# Antibody substitutions against an Lcl C-terminal domain-containing protein

The target is an Lcl C-terminal domain-containing protein from Betaproteobacteria.

Target sequence: MVYDRAADLTWLIDWNAAAGSAFDDGSSAQDGRMSWASAMAWADALQWGGVDDWRLPTAVPCFGFGCQNSEIGRLWYEVLGNRAGLPAVNTEPFEHVAFAPYWTGTAQAGAPAQAWYFNTLGGSQNLLPLAAQAHAVAVRQGDVLSQVPEPPMAWLALAGLAITACASRRLRPAAQP

Starting Fv, with VH and VL each numbered sequentially: VH: EVQLVESGGGLVQPKGSLKLSCAASGFTFSIFEMNWVRQAPGKGLEWVARIEDKTLDYVTYYADSVKDRFTISRDDSQSMLYLQMNNLKTEDTAMYYCVRDNSDYWGQGTSVTVSS VL: DIQMTQSPASLSASVGETVTITCRASGNIYKNLAWFQQKQGKSPQLLVYNANTLKDGVPSRFSGSGSGTQYSLKINSLQPEDFGSYYCQHLTFFPYTFGGGTKLEIK

Backbone model:
């Protein structure tokens, strides 16, 4: 997991994590490309790093290159320093980044209905019909890296450390939208 | 600098064929979707066709007026865009422009005249 | 198909005046609207994209506004080089239709 302090967002480190899952409903069950509905369902079902409030990144309507106000766009341009309309060169610390369209969780009404995607090939943002196939990555609000596993209460009682149960309260990310 | 140079226009009879080319330079061609737009003499602009990049499987779109007669294609290794025009009609007489992506750069155009 | 209705079809104005050209879409185009200038005998050039974002190098006297189905291009303090035709285009749904154009004549 990767925490972006300025945005207060935690990103999944593996940008191909849905590949081979039941949600990978593209032309191959191994390619990590899926419909928008499947990408949304994948993020909703994801449990990773002790949290389950994962979602697709959001978009602000913006067409073309240099769209920096969307969650992926801000990460891509501002945090990672990639340049619009040029091949992407900065992906660390993320793993398995496809240089291809990634879905956002932001749909747009129309005929047909569409959703925003961000193409990491050159940094463009546009709309695709919901049945089209694109990759997915997950994000959530807040930091999870400061969490420590809570010790079992039986352990604390056996060790005679009931005081530590009161004093060792961890900060916890909100498990909320 | 971004440059788009069209060629292949000319005079052709109805039901004839013509192939337009667009040579692109000054940018990474393979990243960008590409279009053809036309303008009949003394008339407004009409979008003709679009081809997506490789990451969208090179999907193509056409205006109804040219569907099944025109074919857009690209060669990313040579930075070339093409428009194959078959079964030409007098209504296809226009200046044809090579247009990058969401219309941010336009070539100078190549003239097509369909006349008997 | 989305139809783009552009008005006025022609417009005469003096240097230094402010003019406004409008485009109405037959359905919501979600701000994916561009404005172009075409001078006599030349290809069109992009002025504004995403309804209100000025392309680099375009003078700040040009501005775009609007949302939904209603959009405008405003040219403050007209200059002699602003003479020509102006077009809007939506880029939301295929086909990517253009407005009928506005011919701007400087007197």
């Amino acid at each position: 997991m990767v925490y972006d302090r300025a945005a207060d967002l935690t990103w999944l480190i593996d940008w191909n994590a849905a590949a081979g899952s039941a949600f990978d409903d593209g032309s191959s069950a191994q390619d990590g490309r899926m419909s928008w509905a499947s990408a949304m369902a994948w993020a909703d079902a994801l449990q990773w790093g002790g949290v389950d409030d994962w979602r697709l990144p959001t978009a602000v309507p913006c067409f073309g290159f240099g769209c920096q106000n969307s969650e992926i766009g801000r990460l891509w341009y501002e945090v990672l320093g990639n340049r619009a309309g040029l091949p992407a060169v900065n992906t660390e610390p993320f793993e398995h980044v496809a240089f291809a369209p990634y879905w956002t969780g932001t749909a747009q009404a129309g005929a047909p209905a569409q959703a925003w995607y961000f193409n990491t090939l050159g940094g463009s943002q546009n709309l695709l019909p919901l049945a089209a196939q694109a990759h997915a990555v997950a994000v959530r609000q807040g930091d999870v890296l400061s969490q420590v596993p809570e010790p079992p209460m039986a352990w604390l009682a056996l060790a005679g450390l009931a005081i530590t149960a009161c004093a060792s309260r961890r900060l916890r990310p909100a498990a909320q939208p | 600098e971004v440059q788009l140079v069209e060629s292949g226009g000319g005079l052709v009879q109805p039901k004839g064929s013509l192939k337009l080319s667009c040579a692109a330079s000054g940018f990474t061609f393979s990243i960008f979707e590409m279009n053809w737009v036309r303008q009949a003499p003394g008339k407004g602009l009409e979008w003709v066709a679009r081809i997506e990049d490789k990451t969208l499987d090179y999907v193509t779109y056409y205006a109804d007026s040219v569907k099944d007669r025109f074919t857009i294609s690209r060669d990313d290794s040579q930075s070339m865009l093409y428009l194959q025009m078959n079964n030409l009609k007098t209504e296809d007489t226009a200046m044809y422009y090579c247009v990058r992506d969401n219309s941010d750069y336009w070539g100078q155009g190549t003239s097509v005249t369909v006349s008997s | 198909d989305i139809q783009m209705t552009q008005s006025p079809a022609s417009l005469s104005a003096s240097v230094g005046e402010t003019v406004t050209i409008t485009c109405r879409a037959s359905g919501n185009i979600y701000k994916n609207l561009a404005w172009f200038q075409q001078k006599q005998g030349k290809s069109p050039q992009l002025l504004v994209y995403n309804a209100n974002t000025l392309k680099d190098g375009v003078p700040s006297r040009f501005s775009g506004s609007g949302s939904g189905t209603q959009y405008s291009l405003k040219i403050n303090s007209l200059q002699p080089e602003d003479f020509g035709s102006y077009y809007c285009q939506h880029l939301t749904f295929f086909p990517y239709t253009f407005g009928g154009g506005t011919k701007l004549e400087i007197k």

All structures and binding effects described here come from computation, not experiment.

## VH F32L and D53E

Together, VH F32L and D53E are predicted to weaken binding greatly. In the parent, the starting design, Phe32 lies against target Phe65 and Gly85, while Asp53 only grazes target Asn119 and Leu121. Leucine gives up the flat aromatic face, and glutamate extends a negative charge. The variant cannot be placed reliably, and either change could be responsible.

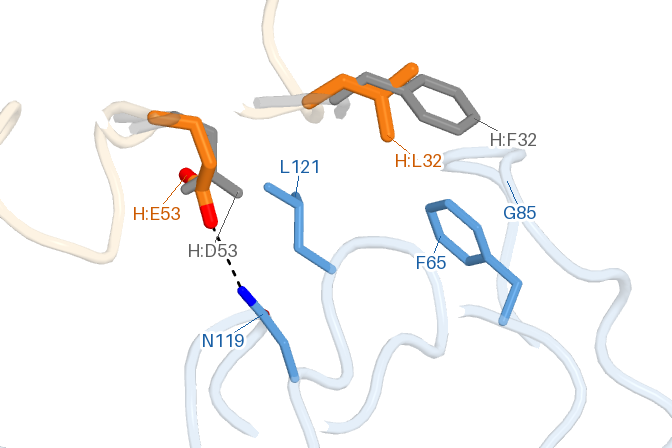
VH F32L and D53E near target Phe65, Gly85, Asn119 and Leu121, with old side chains gray, new ones orange and target residues blue. In every panel, a dashed line is a polar contact in that particular model; some don't hold up in repeat predictions, and the text doesn't count them.

## VH T55L and VL F93N

The variant with VH T55L and VL F93N ranks far lower. Thr55, in CDR-H2, fits against target Ala100, Pro101 and Leu121 and hydrogen-bonds to Asn119. Leucine is bulkier and lacks the hydroxyl. Asparagine at VL 93 removes a ring that rests on target Gln108's neighboring strand residue Gln114. No dependable binding mode emerges.

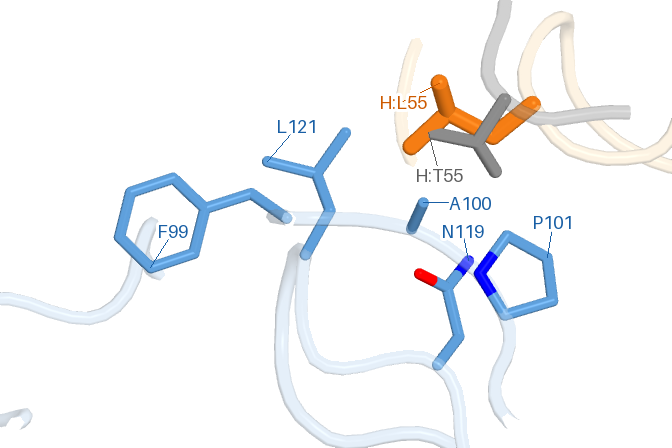
VH T55L with target Phe99, Ala100, Pro101, Asn119 and Leu121.

## VH D57Y

VH D57Y leaves predicted affinity about the same. Asp57 forms a salt bridge with target Arg33, whereas tyrosine hydrogen-bonds to that arginine and lies against it. VL Asn50 also gains contact with target Cys62. Ring packing and a hydrogen bond apparently compensate for the lost charge pair. The parent is retained.

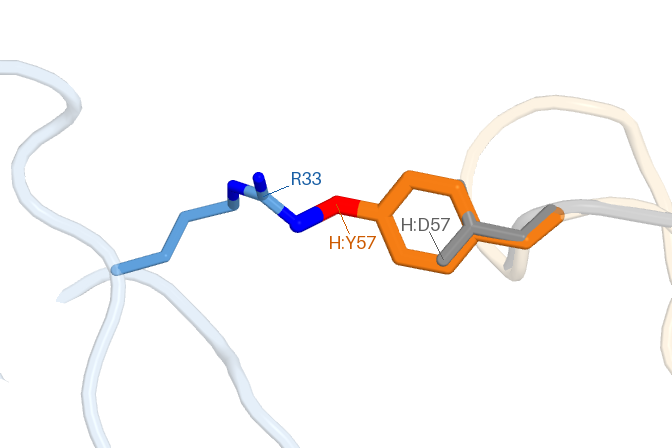
VH D57Y beside target Arg33.

## VH F32I and D53Y with VL N32L

Predicted affinity falls sharply with VH F32I, VH D53Y and VL N32L. Isoleucine replaces the ring that meets target Phe65 and Gly85, tyrosine adds bulk at the lightly engaged VH 53, and leucine replaces a polar amide touching target Phe63. The variant's orientation is uncertain, so its contacts cannot identify the cause.

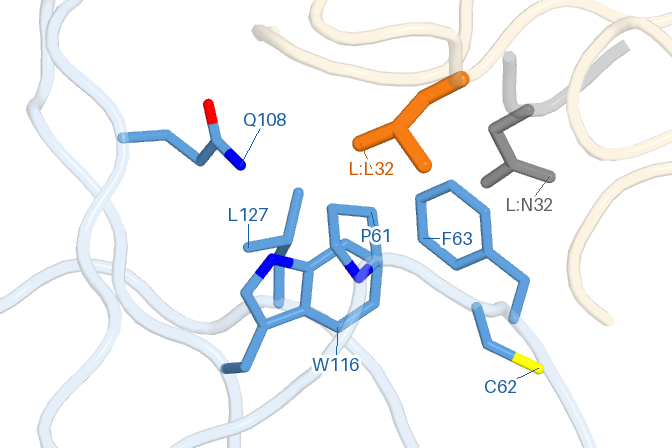
VL N32L with target Pro61, Cys62, Phe63, Gln108, Trp116 and Leu127.

## VH I31R and N102S with VL N32Y

Combining VH I31R, VH N102S and VL N32Y is predicted to impair binding severely. Ile31, in CDR-H1, nestles among target Phe65, Leu86, Pro87, Leu121 and Gly122, a nonpolar patch that seems ill suited to arginine's charge. However, serine also shortens a marginal CDR-H3 contact, and tyrosine adds bulk beside target Phe63. No credible complex is available to distinguish these effects.

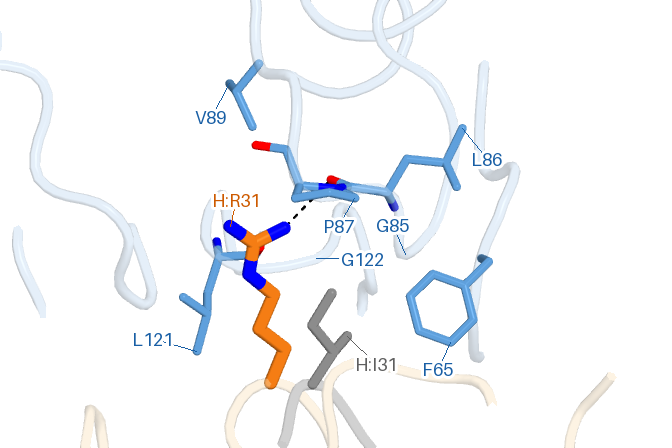
VH I31R amid target Phe65, Gly85, Leu86, Pro87, Val89, Leu121 and Gly122.

## VH T55L and VL N50F

Paired with VL N50F, VH T55L again ranks far below the parent. VL Asn50 touches target Phe63 and hydrogen-bonds to its backbone, just as Thr55 bonds to target Asn119. Neither new side chain can supply such a bond, which may explain why the model finds no convincing fit.

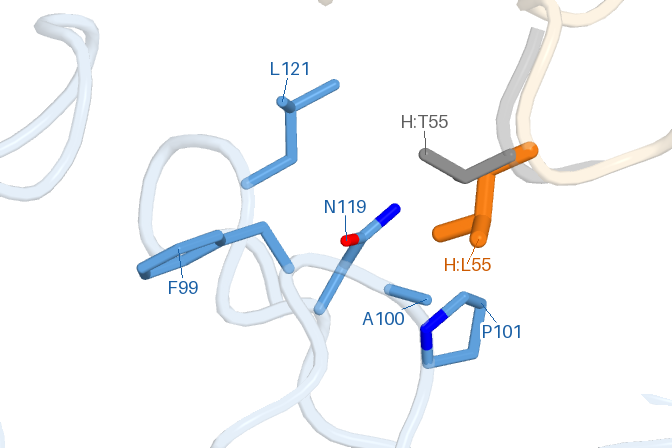
VH T55L, overlaid on the parent's pose, with target Phe99, Ala100, Pro101, Asn119 and Leu121.

## VH T55K with VL Y30I and N32T

VH T55K, VL Y30I and VL N32T together are predicted to weaken binding markedly. Lysine keeps contact with target Ala100 but loses Pro101, Leu121 and the Asn119 hydrogen bond. Ile30 still meets target Gln108 and adds Pro61 and Trp116, but lacks tyrosine's bond to the Ala109 backbone. Thr32 touches target Phe63 and Trp116, and further contacts form around Cys62 and Phe63. The added packing seemingly cannot offset the lost interactions.

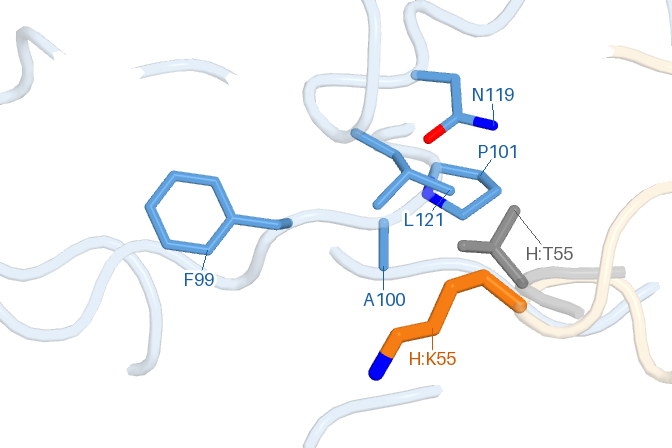
VH T55K with target Phe99, Ala100, Pro101, Asn119 and Leu121.

## VH F32S

On its own, VH F32S causes a large fall in predicted affinity. Serine makes no lasting contact where phenylalanine covered target Phe65 and Gly85. Neighboring VH Ile31 gains target Gly85 but loses Phe65, Pro87 and Gly122. The ring therefore appears both to bind directly and to hold its neighbor in place.

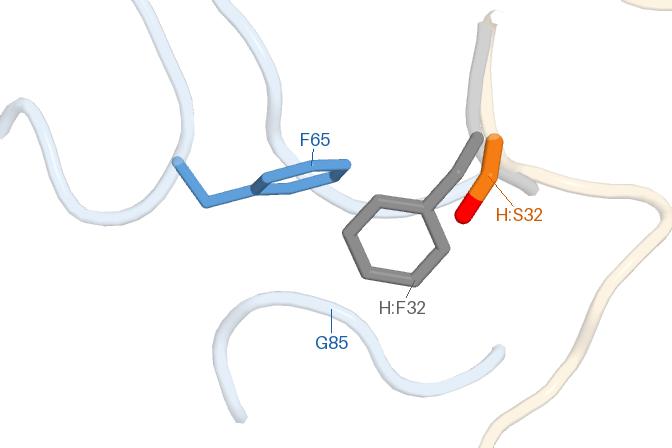
VH F32S beside target Phe65 and Gly85.

## VH F32D

VH F32D also ranks far lower. Aspartate offers a small, charged group in place of the broad surface against target Phe65 and Gly85, and no trustworthy arrangement results. Stripping water from a carboxylate is costly without a polar partner, although the serine variant suggests that losing the ring is damaging enough.

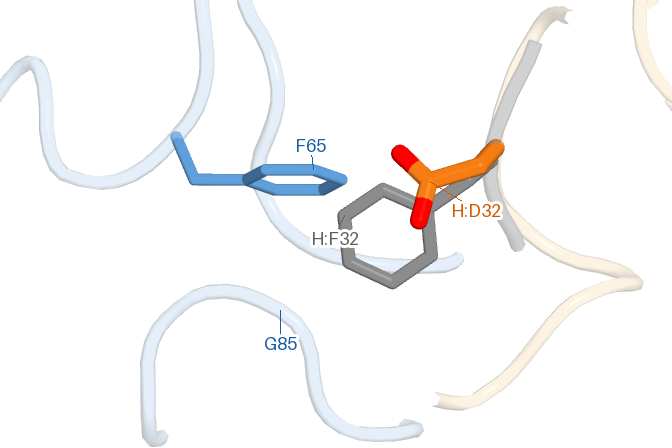
VH F32D beside target Phe65 and Gly85.

## VH T55S and L56F

VH T55S with L56F is predicted to impair binding. Serine preserves the target Asn119 hydrogen bond and Ala100 contact but loses Pro101 and Leu121. Phe56 keeps leucine's contacts with target Pro101 and Leu128 and adds Tyr117. VH Asp53 now meets target Leu121, while VH Ile31 trades Phe65, Pro87 and Gly122 for Gly85. A local gain in CDR-H2 may thus come at the expense of CDR-H1.

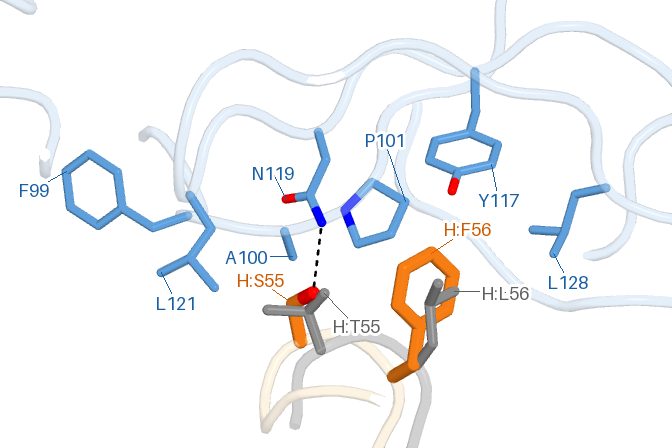
VH T55S and L56F with target Phe99, Ala100, Pro101, Tyr117, Asn119, Leu121 and Leu128.

## VH T55D

Predicted affinity falls steeply with VH T55D alone, and the complex is no longer modelled with confidence. Aspartate could accept a hydrogen bond from target Asn119, but it would bring charge against nonpolar Ala100, Pro101 and Leu121. Hydrogen-bonding ability by itself appears insufficient here.

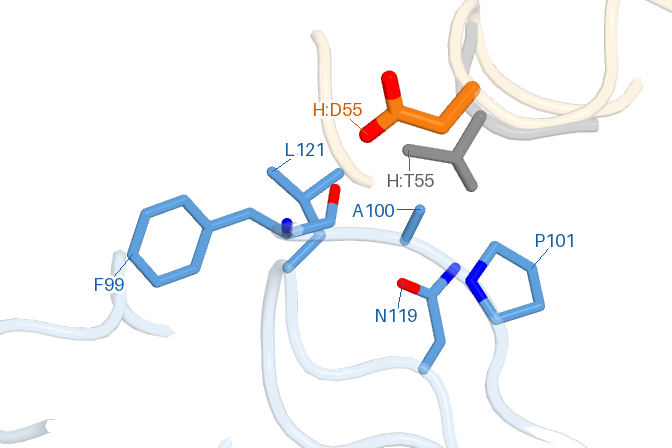
VH T55D, overlaid on the parent's pose, with target Phe99, Ala100, Pro101, Asn119 and Leu121.

## VH T55Y and VL Y30S

The combination of VH T55Y and VL Y30S ranks much lower. Tyrosine has a hydroxyl, but carries it on a ring that may not fit threonine's niche beside target Asn119. Serine at VL 30 removes the ring resting on target Gln108. With the variant's placement unresolved, neither explanation is established.

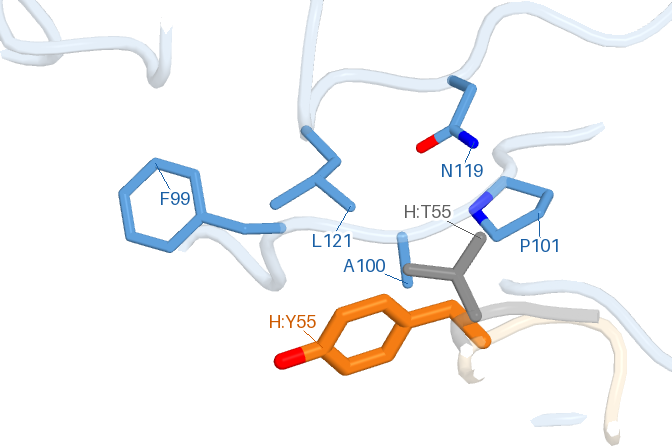
VH T55Y with target Phe99, Ala100, Pro101, Asn119 and Leu121.

## VH D101E and N102Q with VL F94V

VH D101E, VH N102Q and VL F94V are together predicted to strengthen binding. Both CDR-H3 substitutions add a methylene while keeping the terminal group. Glu101 settles against target Phe65, which aspartate only brushed. Gln102, like asparagine, skims target Phe63, Gly64 and Asn126, and VL 94 has no persistent contact before or after. Longer reach at VH 101 is a plausible contributor, though it is not isolated. This variant becomes the parent.

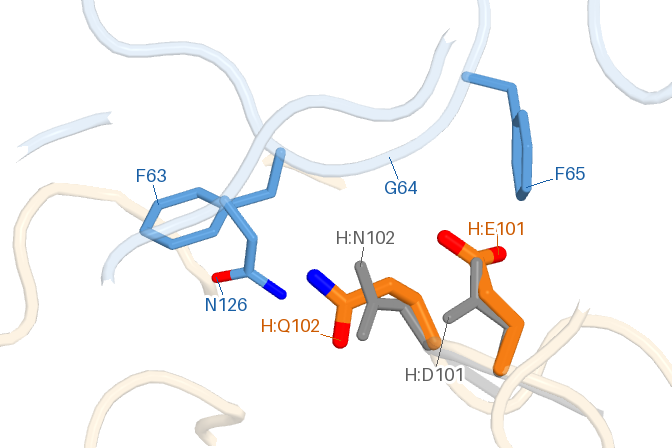
VH D101E and N102Q with target Phe63, Gly64, Phe65 and Asn126.

## VH E33S

VH E33S is predicted to improve binding further. Glu33, in CDR-H1, only grazes target Asn126, and serine makes no sustained contact, so new interactions do not explain the gain. Removing a poorly paired charge near the interface may lower the cost of shedding water. The substitution is carried forward.

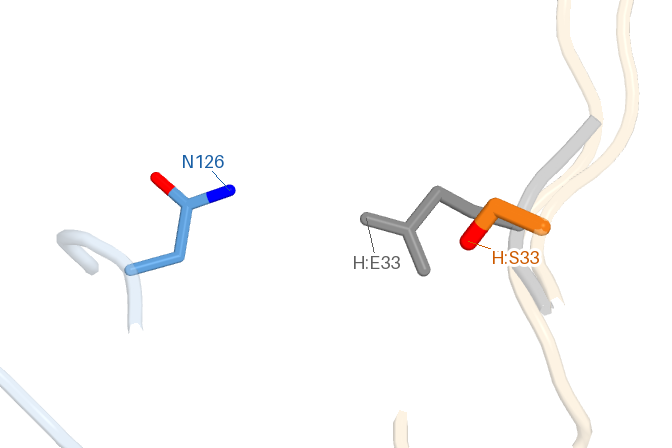
VH E33S near target Asn126.

## VH T55S and E101D with VL N52D

With VH T55S, VH E101D and VL N52D, the ranking is essentially unchanged. Serine retains target Ala100, Leu121 and the Asn119 hydrogen bond, losing Pro101, while VH Asp53 gains Leu121. Asp101 returns to a glancing contact with target Phe65, and VL 52 remains unengaged. Serine thus seems tolerable at VH 55 here, and Glu101 may not be essential, although opposing effects could cancel. The parent stays.

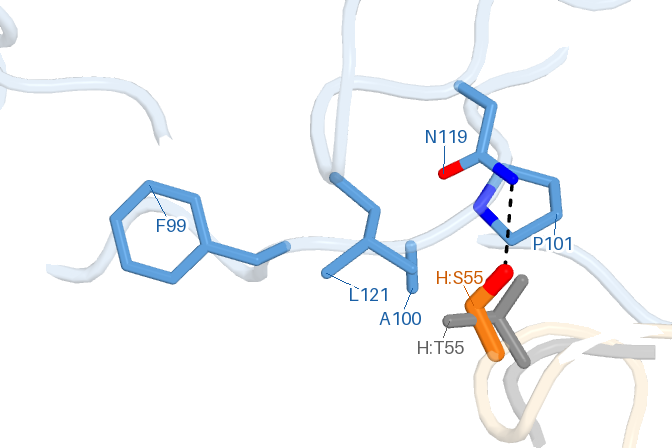
VH T55S with target Phe99, Ala100, Pro101, Asn119 and Leu121.

## VH E52D and VL Y30L

Predicted affinity rises with VH E52D and VL Y30L. In this parent, Tyr30 rests on target Gln108 without its earlier backbone hydrogen bond. Leucine keeps Gln108 and also reaches target Phe63, a suitable partner for a nonpolar side chain. Neither residue at VH 52 holds a target contact. The new packing may account for the gain, but an indirect effect of Asp52 remains possible. Both substitutions are kept.

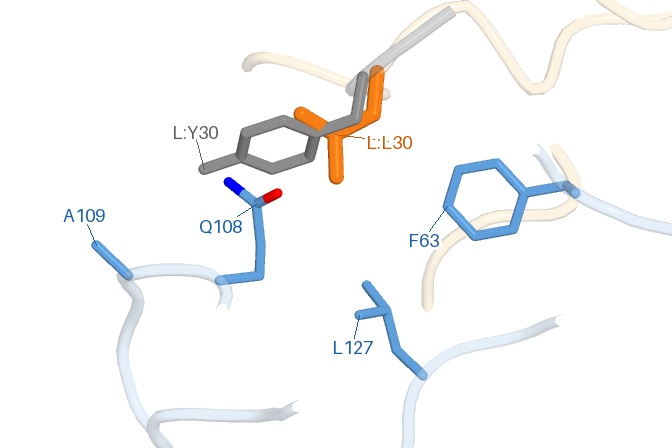
VL Y30L with target Phe63, Gln108, Ala109 and Leu127.

## The resulting design

The last variant is the best overall and ranks far above the starting design, with a confidently modelled interface. It carries VH E33S, E52D, D101E and N102Q, and VL Y30L and F94V.

Final sequence: VH: EVQLVESGGGLVQPKGSLKLSCAASGFTFSIFSMNWVRQAPGKGLEWVARIDDKTLDYVTYYADSVKDRFTISRDDSQSMLYLQMNNLKTEDTAMYYCVREQSDYWGQGTSVTVSS VL: DIQMTQSPASLSASVGETVTITCRASGNILKNLAWFQQKQGKSPQLLVYNANTLKDGVPSRFSGSGSGTQYSLKINSLQPEDFGSYYCQHLTFVPYTFGGGTKLEIK

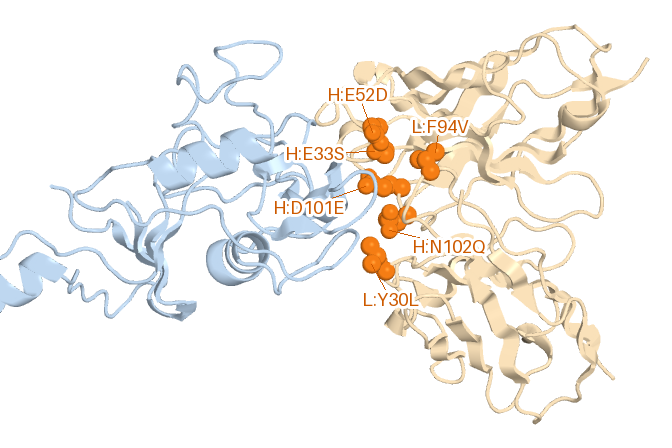
The final complex, with the target pale blue, the binder pale orange and side chains that differ from the start as orange spheres.

## What the target asks of a binder

The predictions favor nonpolar coverage of the patch around target Phe65, Gly85, Leu86 and Pro87, supplied by VH Ile31 and aromatic Phe32. They also favor a small, neutral hydroxyl residue at VH 55, threonine or possibly serine, that bonds to target Asn119. Beside it, VH Leu56 covers target Pro101, Tyr117 and Leu128, while either aspartate or tyrosine at VH 57 can engage target Arg33.

Around target Phe63 to Phe65, the preferred design combines VL Leu30, Asn32 and the backbone-bonding Asn50 with the longer VH Glu101 and Gln102, though their individual contributions are unresolved. Serine is favored over glutamate at VH 33.

The predictions argue against small polar residues at VH 32 and aspartate at VH 55. Aliphatic replacements at VH 32, bulky ones at VH 55 and arginine at VH 31 are also suspect, although they appear only alongside other substitutions.